The chemical problem at this site was its mixed character. The target, a MafI family immunity protein from Pantoea, presented exposed aromatic and aliphatic side chains alongside aspartates and a polar, charged C-terminal tail. An antibody Fv had to cover the greasy parts while leaving the polar groups with partners or with access to water.

Target sequence: MDINDEIREFGEGLKDRLEPSLVDFALGYLGFSENVVAFETLCDHIADHDVVISKGEYTQVLKIVNDLGLEIDSRYTYINPEK

Starting Fv: VH: DVQLQESGPSLVKPSQTLSLTCSVTGDSITRDPWSWIRKFPGNRLEYMGFVKKGGKTYYNPSLKSRISITRDTSKNQYYLDLNSVTTEDTATYYCANLDKGYWGQGTLVTVSA VL: DIVLTQSPATLSVTPGNSVSLSCRASQSVEILLHWYQQKSHESPRLLIKYATQLMSGIPSRFSGSGSGTDFTLSINSVETEDFGMYFCQQLFEKPFTFGGGTKLEIK

Structure prediction before any mutation:
């Protein structure tokens, strides 16, 4: 699976809880080979709009963080699911 | 050198509100999430909640509408209010930044008639 | 809530020997697990973040391993200063629950 496909799949799945235009804005960076910016923008939108994500979606986040070579920090540890 | 210091009363009567302050020096509270945690007699730790960027909060559902966490970025302080306390709220209360590993020394609050 | 079960509850060891402390999660927490040391009348001290990352200033005799549901804190050649309580905490799902702790004591 291409990392851009992983980011797109994750972002498209958020459209029922996050304004589609915000998702499309973030995913637009993939067209400019800016996959880190696209992913970081999606995660910032999740945090800023208090979007609740599922355990499966959070597993996708952690996989993408690893696949992009990013370090786990507060951007990713606080968008996690809630009970 | 980052320091977190809890302050507030050590004795609170049942049904009252427990109010604590965390004063932070050496780092700004504006961007990171900043947490409250408590430790009951018998060494059980409970995560209470956090306040983060924009003043947004998370509260442990076990505390529901009893808890409020707020902040004052101009004083670099954040606060815990716990309403309608009972003796079961007797604990040592800590403020913390979990990702950076900063913890205050803790303050024991006893709830007793 | 994700339940973290630490074992053993108490571990008696002679200084110089090595030990392993277990933390088992009721569901996968991936690598989002912290280890703390807490001595009497002190606040928790973060030893290991994200399962394996040793915090600055923590002796190299401490190490963390595991992912998913089974995690281990290892102390190679225990020193007298290491005695106290050890807690794990998961950060995969709010609320960020803690384990019940393992008391490390002198044999």
């Amino acid at each position: 699976m291409d990392i851009n496909d992983e980011i797109r799949e994750f972002g498209e799945g958020l459209k029922d809880r996050l304004e589609p235009s915000l998702v499309d804005f973030a995913l637009g960076y993939l067209g400019f080979s800016e996959n880190v910016v696209a992913f970081e923008t999606l995660c910032d939108h999740i945090a800023d709009h208090d979007v609740v994500i599922s355990k499966g979606e959070y597993t996708q986040v952690l996989k993408i963080v690893n696949d992009l070579g990013l370090e786990i920090d507060s951007r990713y540890t606080y968008i996690n699911p809630e009970k | 050198d980052v320091q977190l210091q809890e302050s507030g009363p050590s004795l609170v009567k049942p049904s009252q509100t427990l109010s604590l302050t965390c004063s932070v020096t050496g780092d700004s509270i504006t961007r990171d999430p900043w947490s409250w945690i408590r430790k009951f007699p018998g060494n059980r730790l409970e995560y209470m909640g956090f306040v983060k960027k924009g003043g947004k909060t998370y509260y442990n559902p076990s505390l529901k509408s009893r808890i409020s966490i707020t902040r004052d970025t101009s004083k670099n302080q954040y606060y815990l209010d716990l309403n309608s306390v009972t003796t079961e709220d007797t604990a040592t209360y800590y403020c913390a930044n979990l990702d950076k590993g900063y913890w205050g020394q803790g303050t024991l609050v006893t709830v007793s008639a | 809530d994700i339940v973290l079960t630490q074992s053993p509850a108490t571990l008696s060891v002679t200084p110089g020997n090595s030990v392993s402390l277990s933390c088992r999660a009721s569901q996968s927490v991936e690598i989002l697990l912290h280890w703390y040391q807490q001595k009497s009348h002190e606040s928790p001290r973060l030893l290991i973040k994200y399962a394996t990352q040793l915090m600055s200033g923590i002796p190299s005799r401490f190490s963390g391993s595991g992912s998913g549901t089974d995690f281990t804190l290892s102390i190679n050649s225990v020193e007298t200063e290491d005695f106290g309580m050890y807690f794990c905490q998961q950060l995969f799902e709010k609320p960020f629950t803690f384990g019940g702790g393992t008391k490390l004591e002198i044999k």

All structures here were computed, and every change in binding is a prediction from a modeled interface, with nothing measured. Numbering runs sequentially along each chain. Antibody residues carry VH or VL, and residues without a chain label belong to the target.

In the starting model, VL covered Lys55, Tyr58, Leu62 and Ile72, and its CDR-L3 ran alongside the tail from Asn80 to Lys83. VH reached Asp48, Asp50, Tyr78 and Glu82. Each candidate was built on the running best and compared with it.

VH K56H + VL F92S, evaluated against the target, gave a large loss in predicted affinity. VH Lys56 in CDR-H2 had formed a salt bridge with Asp50 and a hydrogen bond to the Asp48 backbone, while VL Phe92 in CDR-L3 had lain against Lys55, Tyr58 and Leu62. Histidine is shorter and mostly neutral, and serine offers little nonpolar surface. The complex could not be modeled reliably, and the blame could not be divided.

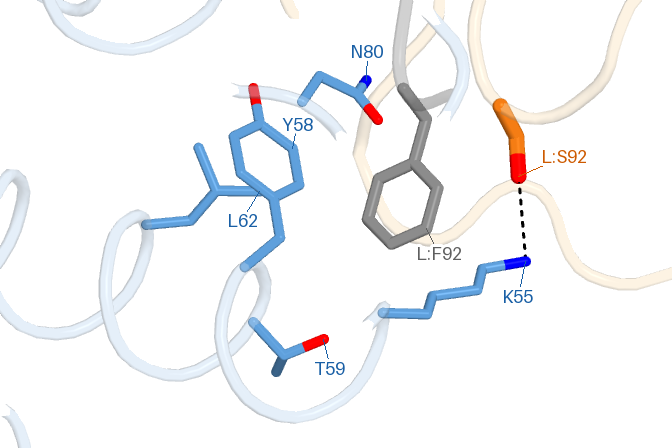
VL F92S near Lys55, Tyr58 and Leu62, with the old side chain gray, the new one orange and target residues blue, as in all the close-ups. These views use one predicted model apiece and draw its polar contacts as dashes; the description keeps to bonds found in a majority of the models.

Honestly, VL Y50M + F92G looked like a step backward in the prediction. In CDR-L2, VL Met50 kept the tyrosine's contact with Ile72 but lost Thr77. VL Gly92 only grazed Tyr58, Asn80 and Pro81, and a new hydrogen bond from the VL Ser28 backbone to Lys55 did not make up the difference. Removing two aromatic rings plausibly left too little surface buried.

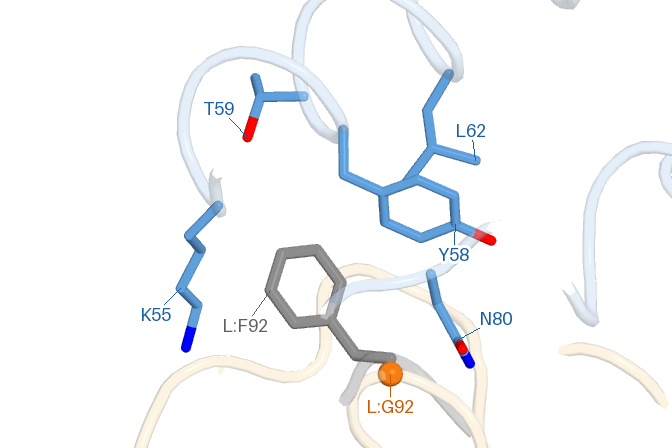
VL F92G with Lys55, Tyr58, Leu62 and Asn80.

When VL E93D was modeled, the complex was destabilized. The shorter CDR-L3 acid still formed the salt bridge with Lys55 but no longer lay against Lys83. The hydrogen bonds from VL Gln27 to Lys55 and from the VL Leu91 backbone to Asn80 also disappeared, although VL gained some contact with Asp73 and Thr77. Since the charge was unchanged, I infer that glutamate's reach mattered, letting it meet Lys55 without shifting its neighbors.

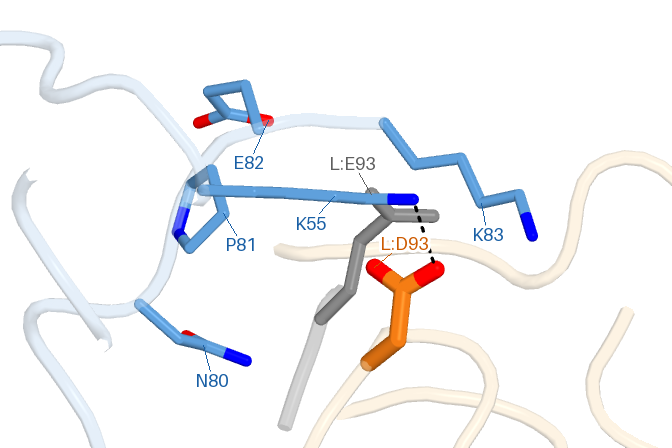
VL E93D beside Lys55 and the tail from Asn80 to Lys83.

Judged against the running best, VL L32V + L91R was predicted to bind more weakly. VL Leu32 in CDR-L1 had spanned Tyr58, Leu62 and Ile72, whereas valine reached only Leu62. VL Arg91 kept the backbone hydrogen bond to Asn80, but its charge found no partner on the target. Either the reduced coverage or the bulky, unpaired arginine could have been responsible.

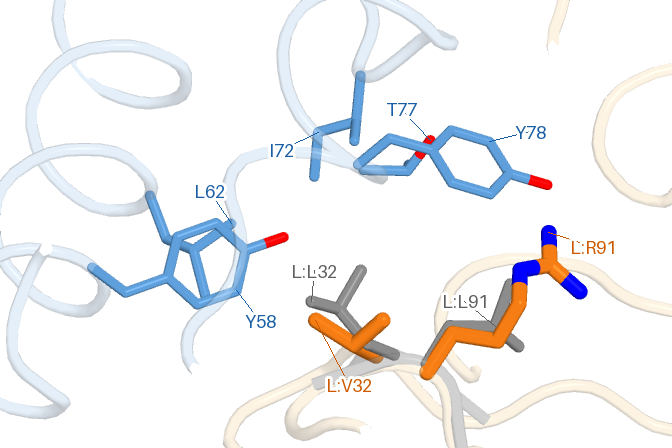
VL L32V + L91R with Tyr58, Leu62, Ile72, Thr77 and Tyr78.

For VH L98F + VL F92L, the computed result was a steep drop in affinity. VH Leu98 in CDR-H3 had only brushed Tyr78, and VL Phe92 had covered the Tyr58 and Leu62 patch. No trustworthy binding arrangement emerged. Leucine may have been a poor substitute for the flat ring in VL, or the added bulk may have crowded CDR-H3.

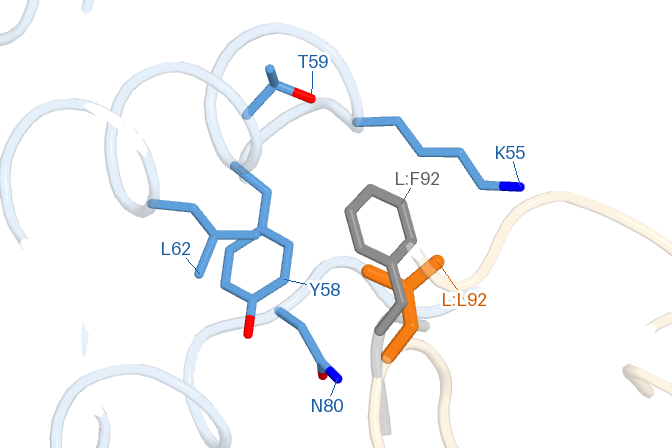
VL F92L near Lys55, Tyr58 and Leu62.

VL L91Y + F92H looked like a long step backward in the model. VL Leu91 had bonded to Asn80 through its backbone, which tyrosine could in principle also do. Histidine retained a ring at VL 92, though a smaller and more polar one. The Fv's placement became too uncertain to read contacts, so I could not tell which of these adjacent changes hurt.

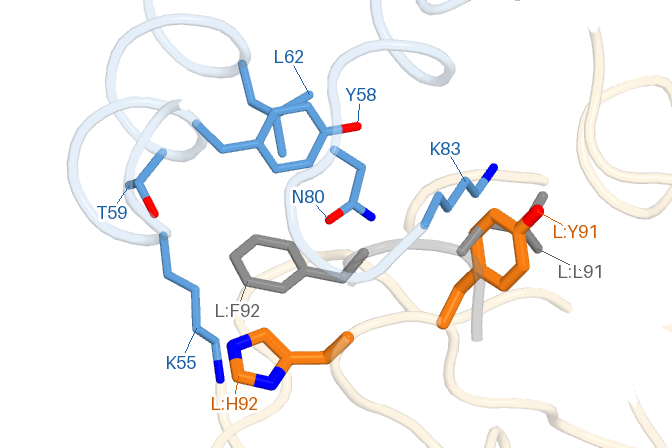
VL F92H + L91Y with Lys55, Tyr58, Leu62 and Asn80.

Modeling VH F50L + VL L32I left the predicted stability about the same. VH Leu50 in CDR-H2 lost the phenylalanine's contact with Tyr78, and VL Ile32 held Leu62 while letting go of Tyr58 and Ile72. VL Tyr50 picked up Asp73, but the contacts do not really explain why the losses cost so little. Because VL Ile32 covered the same residue as the earlier valine, suspicion in that candidate shifted toward VL Arg91. The tie was not carried forward.

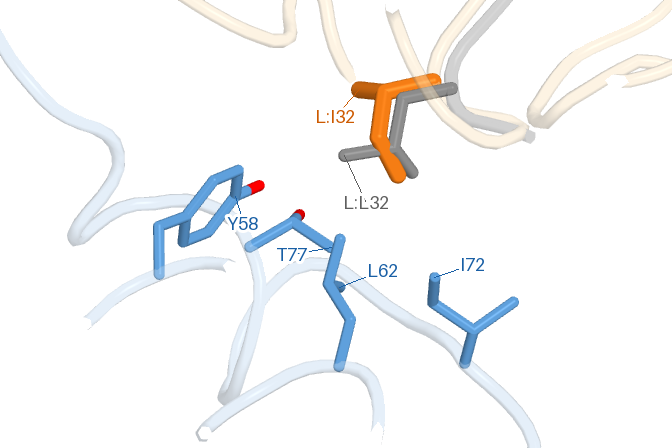
VL L32I facing Tyr58, Leu62, Ile72 and Thr77.

Relative to the running best, VH S35T + VL E30L diminished predicted binding. VH Ser35 in CDR-H1 had been at the fringe of Tyr78, and threonine made no lasting contact. In CDR-L1, VL Leu30 rested on Thr59 where the glutamate had rested on Leu62, and VL Leu32 lost Ile72. The greasier side chain thus failed to improve coverage of the hydrophobic patch, though either mutation could have caused the loss.

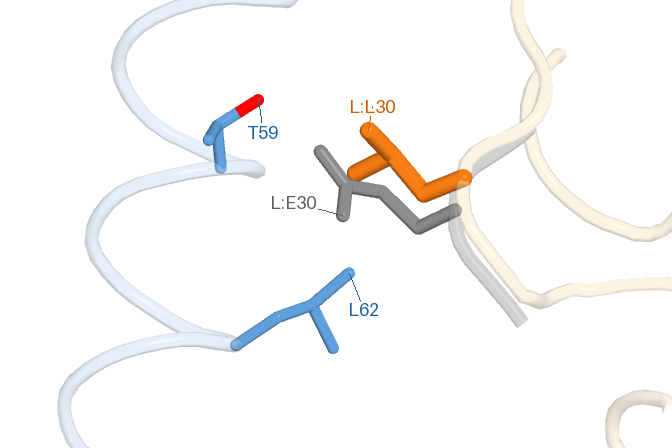
VL E30L next to Thr59 and Leu62.

The variant VH P33V + K56S showed a gain in predicted affinity. VH Val33 in CDR-H1 lay against Tyr78, as the proline had. VH Ser56 gave up the lysine's salt bridge and its bond to the Asp48 backbone, but it hydrogen-bonded to Asp50, and VH Lys52 now formed a salt bridge with that same aspartate. The small serine may have made room for a better-placed lysine. Both mutations went into the new running best.

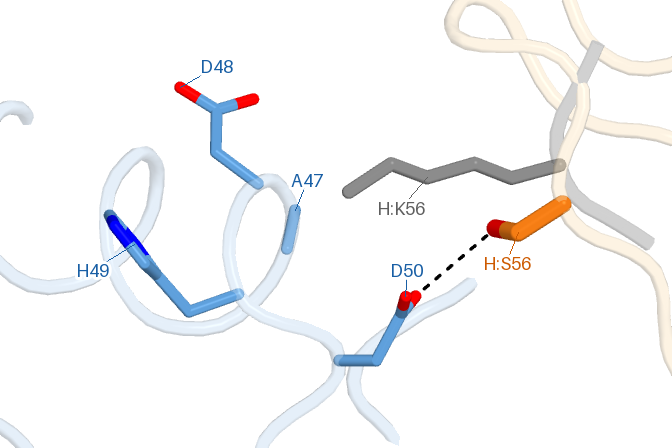
VH K56S with Ala47, Asp48, His49 and Asp50.

Frankly, VL F92E + K94R looked like a major setback in the prediction. VL Lys94 had been the main link to the tail, bonding to Asn80, lying along Glu82 and pairing backbone to backbone with Pro81 and Lys83. Arginine kept the charge with a broader tip, while glutamate put an acid where VL Phe92 had met a largely nonpolar surface. Either could have disrupted CDR-L3, and no dependable complex was obtained.

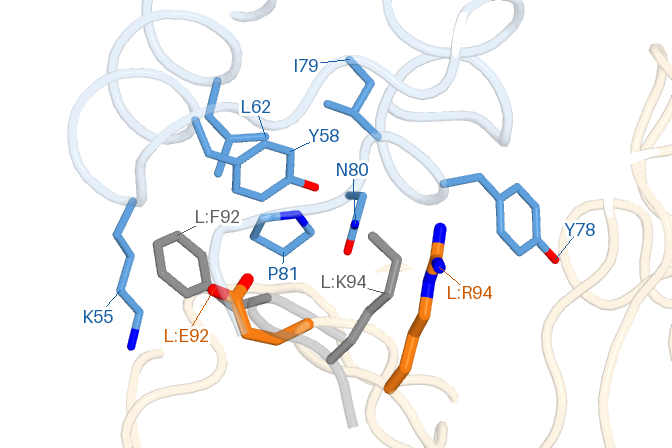
VL K94R + F92E with Lys55, Tyr58, Leu62, Tyr78 and Asn80.

With VH G54K + D99N, the modeled complex was stabilized. VH Gly54 in CDR-H2 had made no regular contact, whereas lysine lay against Asp48 and formed a salt bridge with it. In CDR-H3, VH Asp99 had hovered near Asp73, Ser74, Thr77 and Tyr78, and asparagine now hydrogen-bonded to Thr77 and Tyr78. VH Asp32 also gained a bond to Ser74. Both mutations made the Fv less negative opposite an acidic surface, a plausible shared benefit, and both were kept.

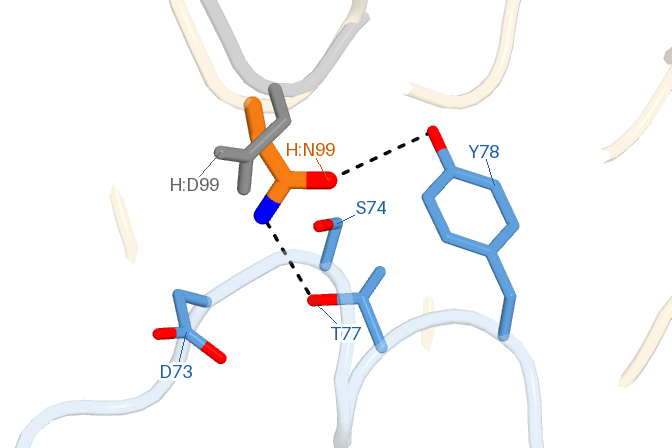
VH D99N among Asp73, Ser74, Thr77 and Tyr78.

Set against that running best, VL F96M conferred improved predicted binding. The CDR-L3 phenylalanine had touched Tyr78 and Asn80, while methionine touched only Tyr78, so the contacts alone do not explain the gain. A flexible, slimmer side chain may have fitted around the tyrosine more comfortably than a rigid ring. VL Met96 joined the running best.

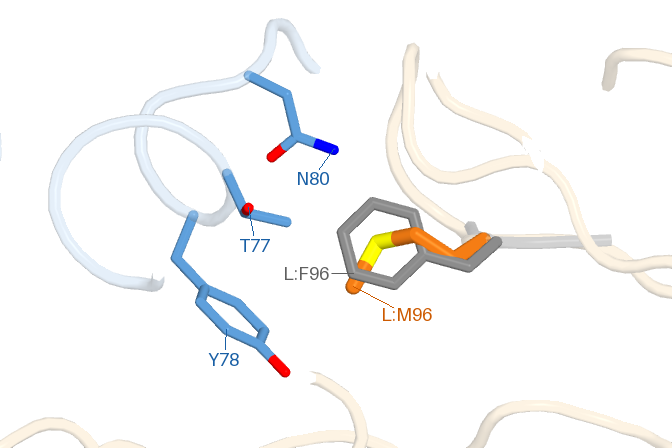
VL F96M beside Thr77, Tyr78 and Asn80.

VH Y58N + N99D produced essentially no change in computed affinity. In CDR-H2, VH Asn58 replaced the tyrosine's surface contact with Glu82 by a hydrogen bond. VH Asp99 lost the bonds to Thr77 and Tyr78 and sat against Asp73 and Ser74. The effects may have canceled, or VH Lys54 may have supplied more of the earlier gain than VH Asn99 did. Neither mutation was retained.

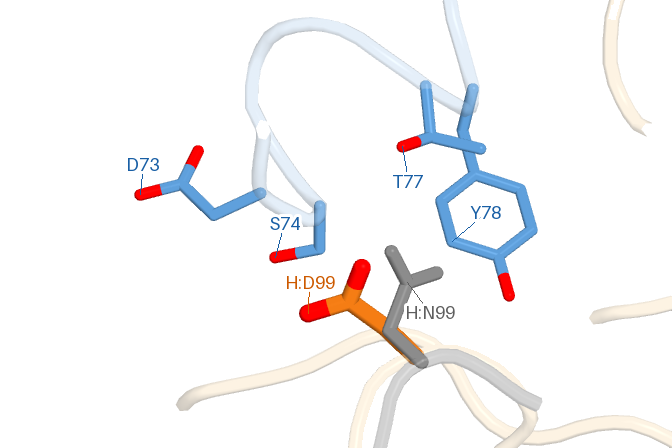
VH N99D with Asp73, Ser74, Thr77 and Tyr78.

The VH V33S mutant looked like a wash in the model. Serine still touched Tyr78, although VH Asn99 lost its hydrogen bond to that residue. This CDR-H1 position apparently did not need a hydrophobic side chain, and the running best kept its valine.

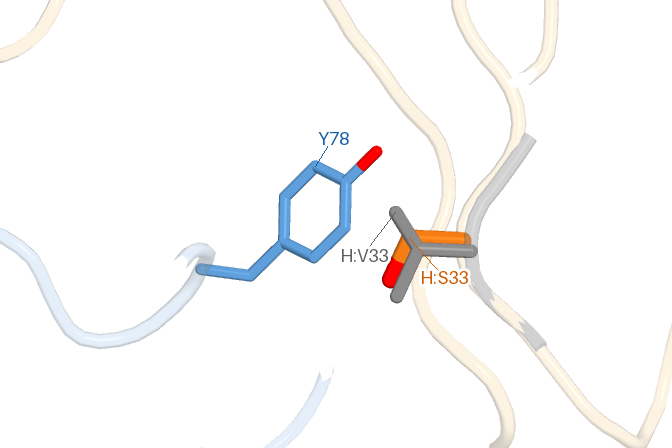
VH V33S next to Tyr78.

When VH D32L + VL F92L was modeled, the complex was strongly destabilized. VH Leu32 in CDR-H1 could not reproduce the aspartate's hydrogen bond to Ser74 and had no persistent contact. VL Leu92 reached Tyr58 but missed Lys55 and Leu62. This leucine had now accompanied a large predicted loss with two different partners, which suggested that the ring's broad coverage mattered, although the VH mutation could have contributed.

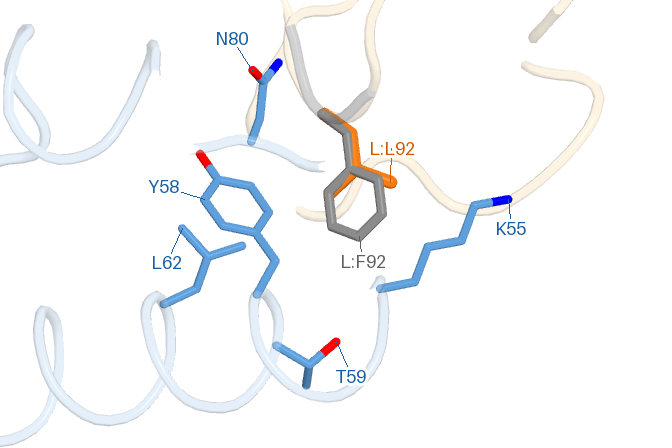
VL F92L facing Lys55, Tyr58, Thr59 and Leu62.

Compared with the running best, the reversion VH V33P made no real difference to predicted binding. Proline lay against Tyr78 as valine had, and the bond from VH Asn99 to Tyr78 again vanished at no evident cost. The valine stayed, but its near equivalence with proline here pointed to VH K56S as the likelier source of their joint gain.

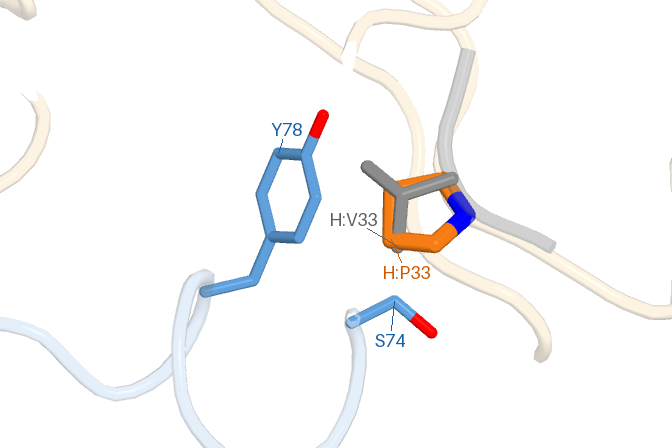
VH V33P with Ser74 and Tyr78.

VH S35F came out with a loss in predicted affinity. Phenylalanine made full contact with Tyr78, which serine had only skimmed, and VL Leu91 gained contact with it too. Meanwhile, VH Asn99 lost its bonds to Thr77 and Tyr78 and came to rest against Asp73. Those bonds had been lost before in a tied candidate, so I suspect broader crowding around Tyr78 by the new ring.

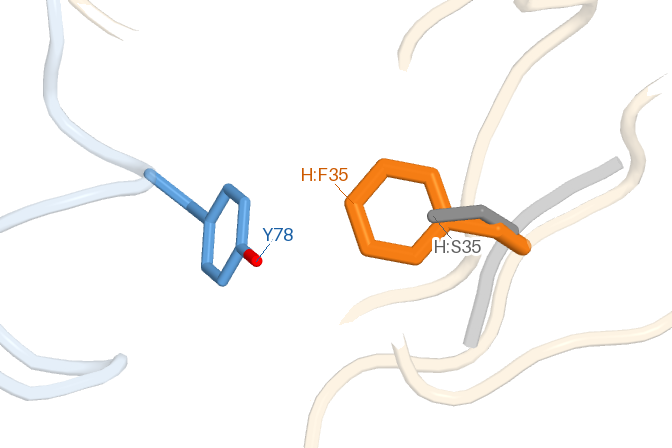
VH S35F beside Tyr78.

Honestly, VL L32Q looked like a wash in the prediction. Glutamine kept the leucine's contact with Leu62 and turned its contact with Tyr58 into a hydrogen bond, while VH Asn99 lost its bond to Tyr78. The position evidently could serve either the nonpolar or the polar side of tyrosine's chemistry. The mutation was not kept.

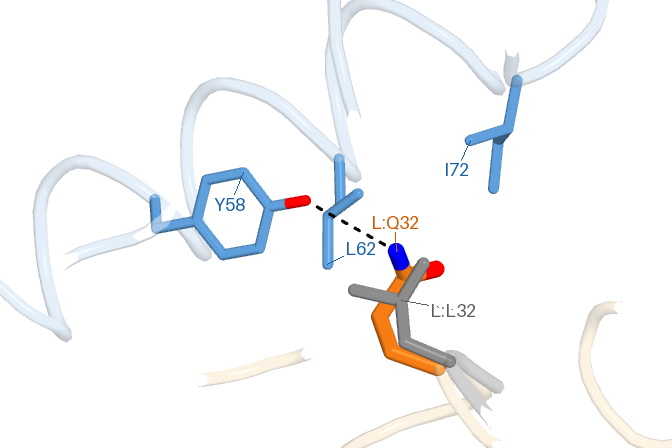
VL L32Q with Tyr58, Leu62 and Ile72.

The best design overall therefore carried VH P33V + G54K + K56S + D99N and VL F96M. It was predicted to bind far better than the starting Fv, with a confidently modeled interface.

Final Fv: VH: DVQLQESGPSLVKPSQTLSLTCSVTGDSITRDVWSWIRKFPGNRLEYMGFVKKKGSTYYNPSLKSRISITRDTSKNQYYLDLNSVTTEDTATYYCANLNKGYWGQGTLVTVSA VL: DIVLTQSPATLSVTPGNSVSLSCRASQSVEILLHWYQQKSHESPRLLIKYATQLMSGIPSRFSGSGSGTDFTLSINSVETEDFGMYFCQQLFEKPMTFGGGTKLEIK

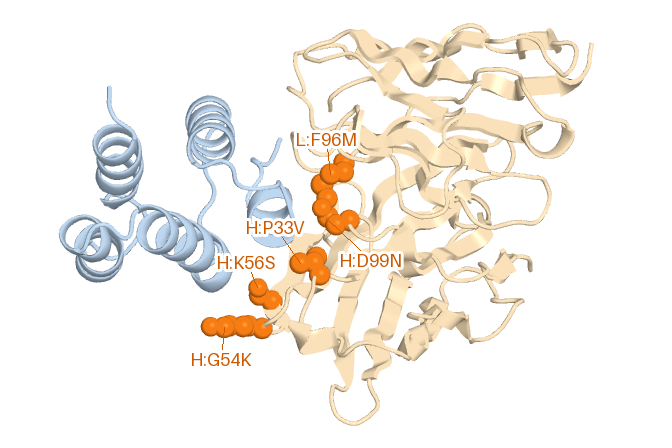
The whole final complex, with the target pale blue, the Fv pale orange and side chains that differ from the start shown as orange spheres.

For this target, the predictions favored an intact CDR-L3 core: VL Phe92 across Lys55, Tyr58 and Leu62, the full length of VL Glu93 reaching Lys55 and Lys83, and VL Lys94 running along the tail. Every candidate that replaced VL Phe92 fared worse, though each carried a second mutation, and VL Lys94 was only changed together with it.

At the acidic patch, they favored positive charge in the right place, with VH Lys54 on Asp48, VH Lys52 on Asp50 and a small hydrogen-bonding serine at VH 56. Around Thr77 and Tyr78, they favored flexible methionine at VL 96 and a small residue at VH 35. Neutral VH Asn99 suited that region too, although its own contribution remained uncertain. VH 33 accepted proline, valine or serine, and VL 32 tolerated glutamine or, in a paired change, isoleucine.

The predictions argued against replacing VL Phe92, shortening VL Glu93, putting bulky polar residues at VL 91 (tested only in pairs) and pushing another ring against Tyr78 from VH 35.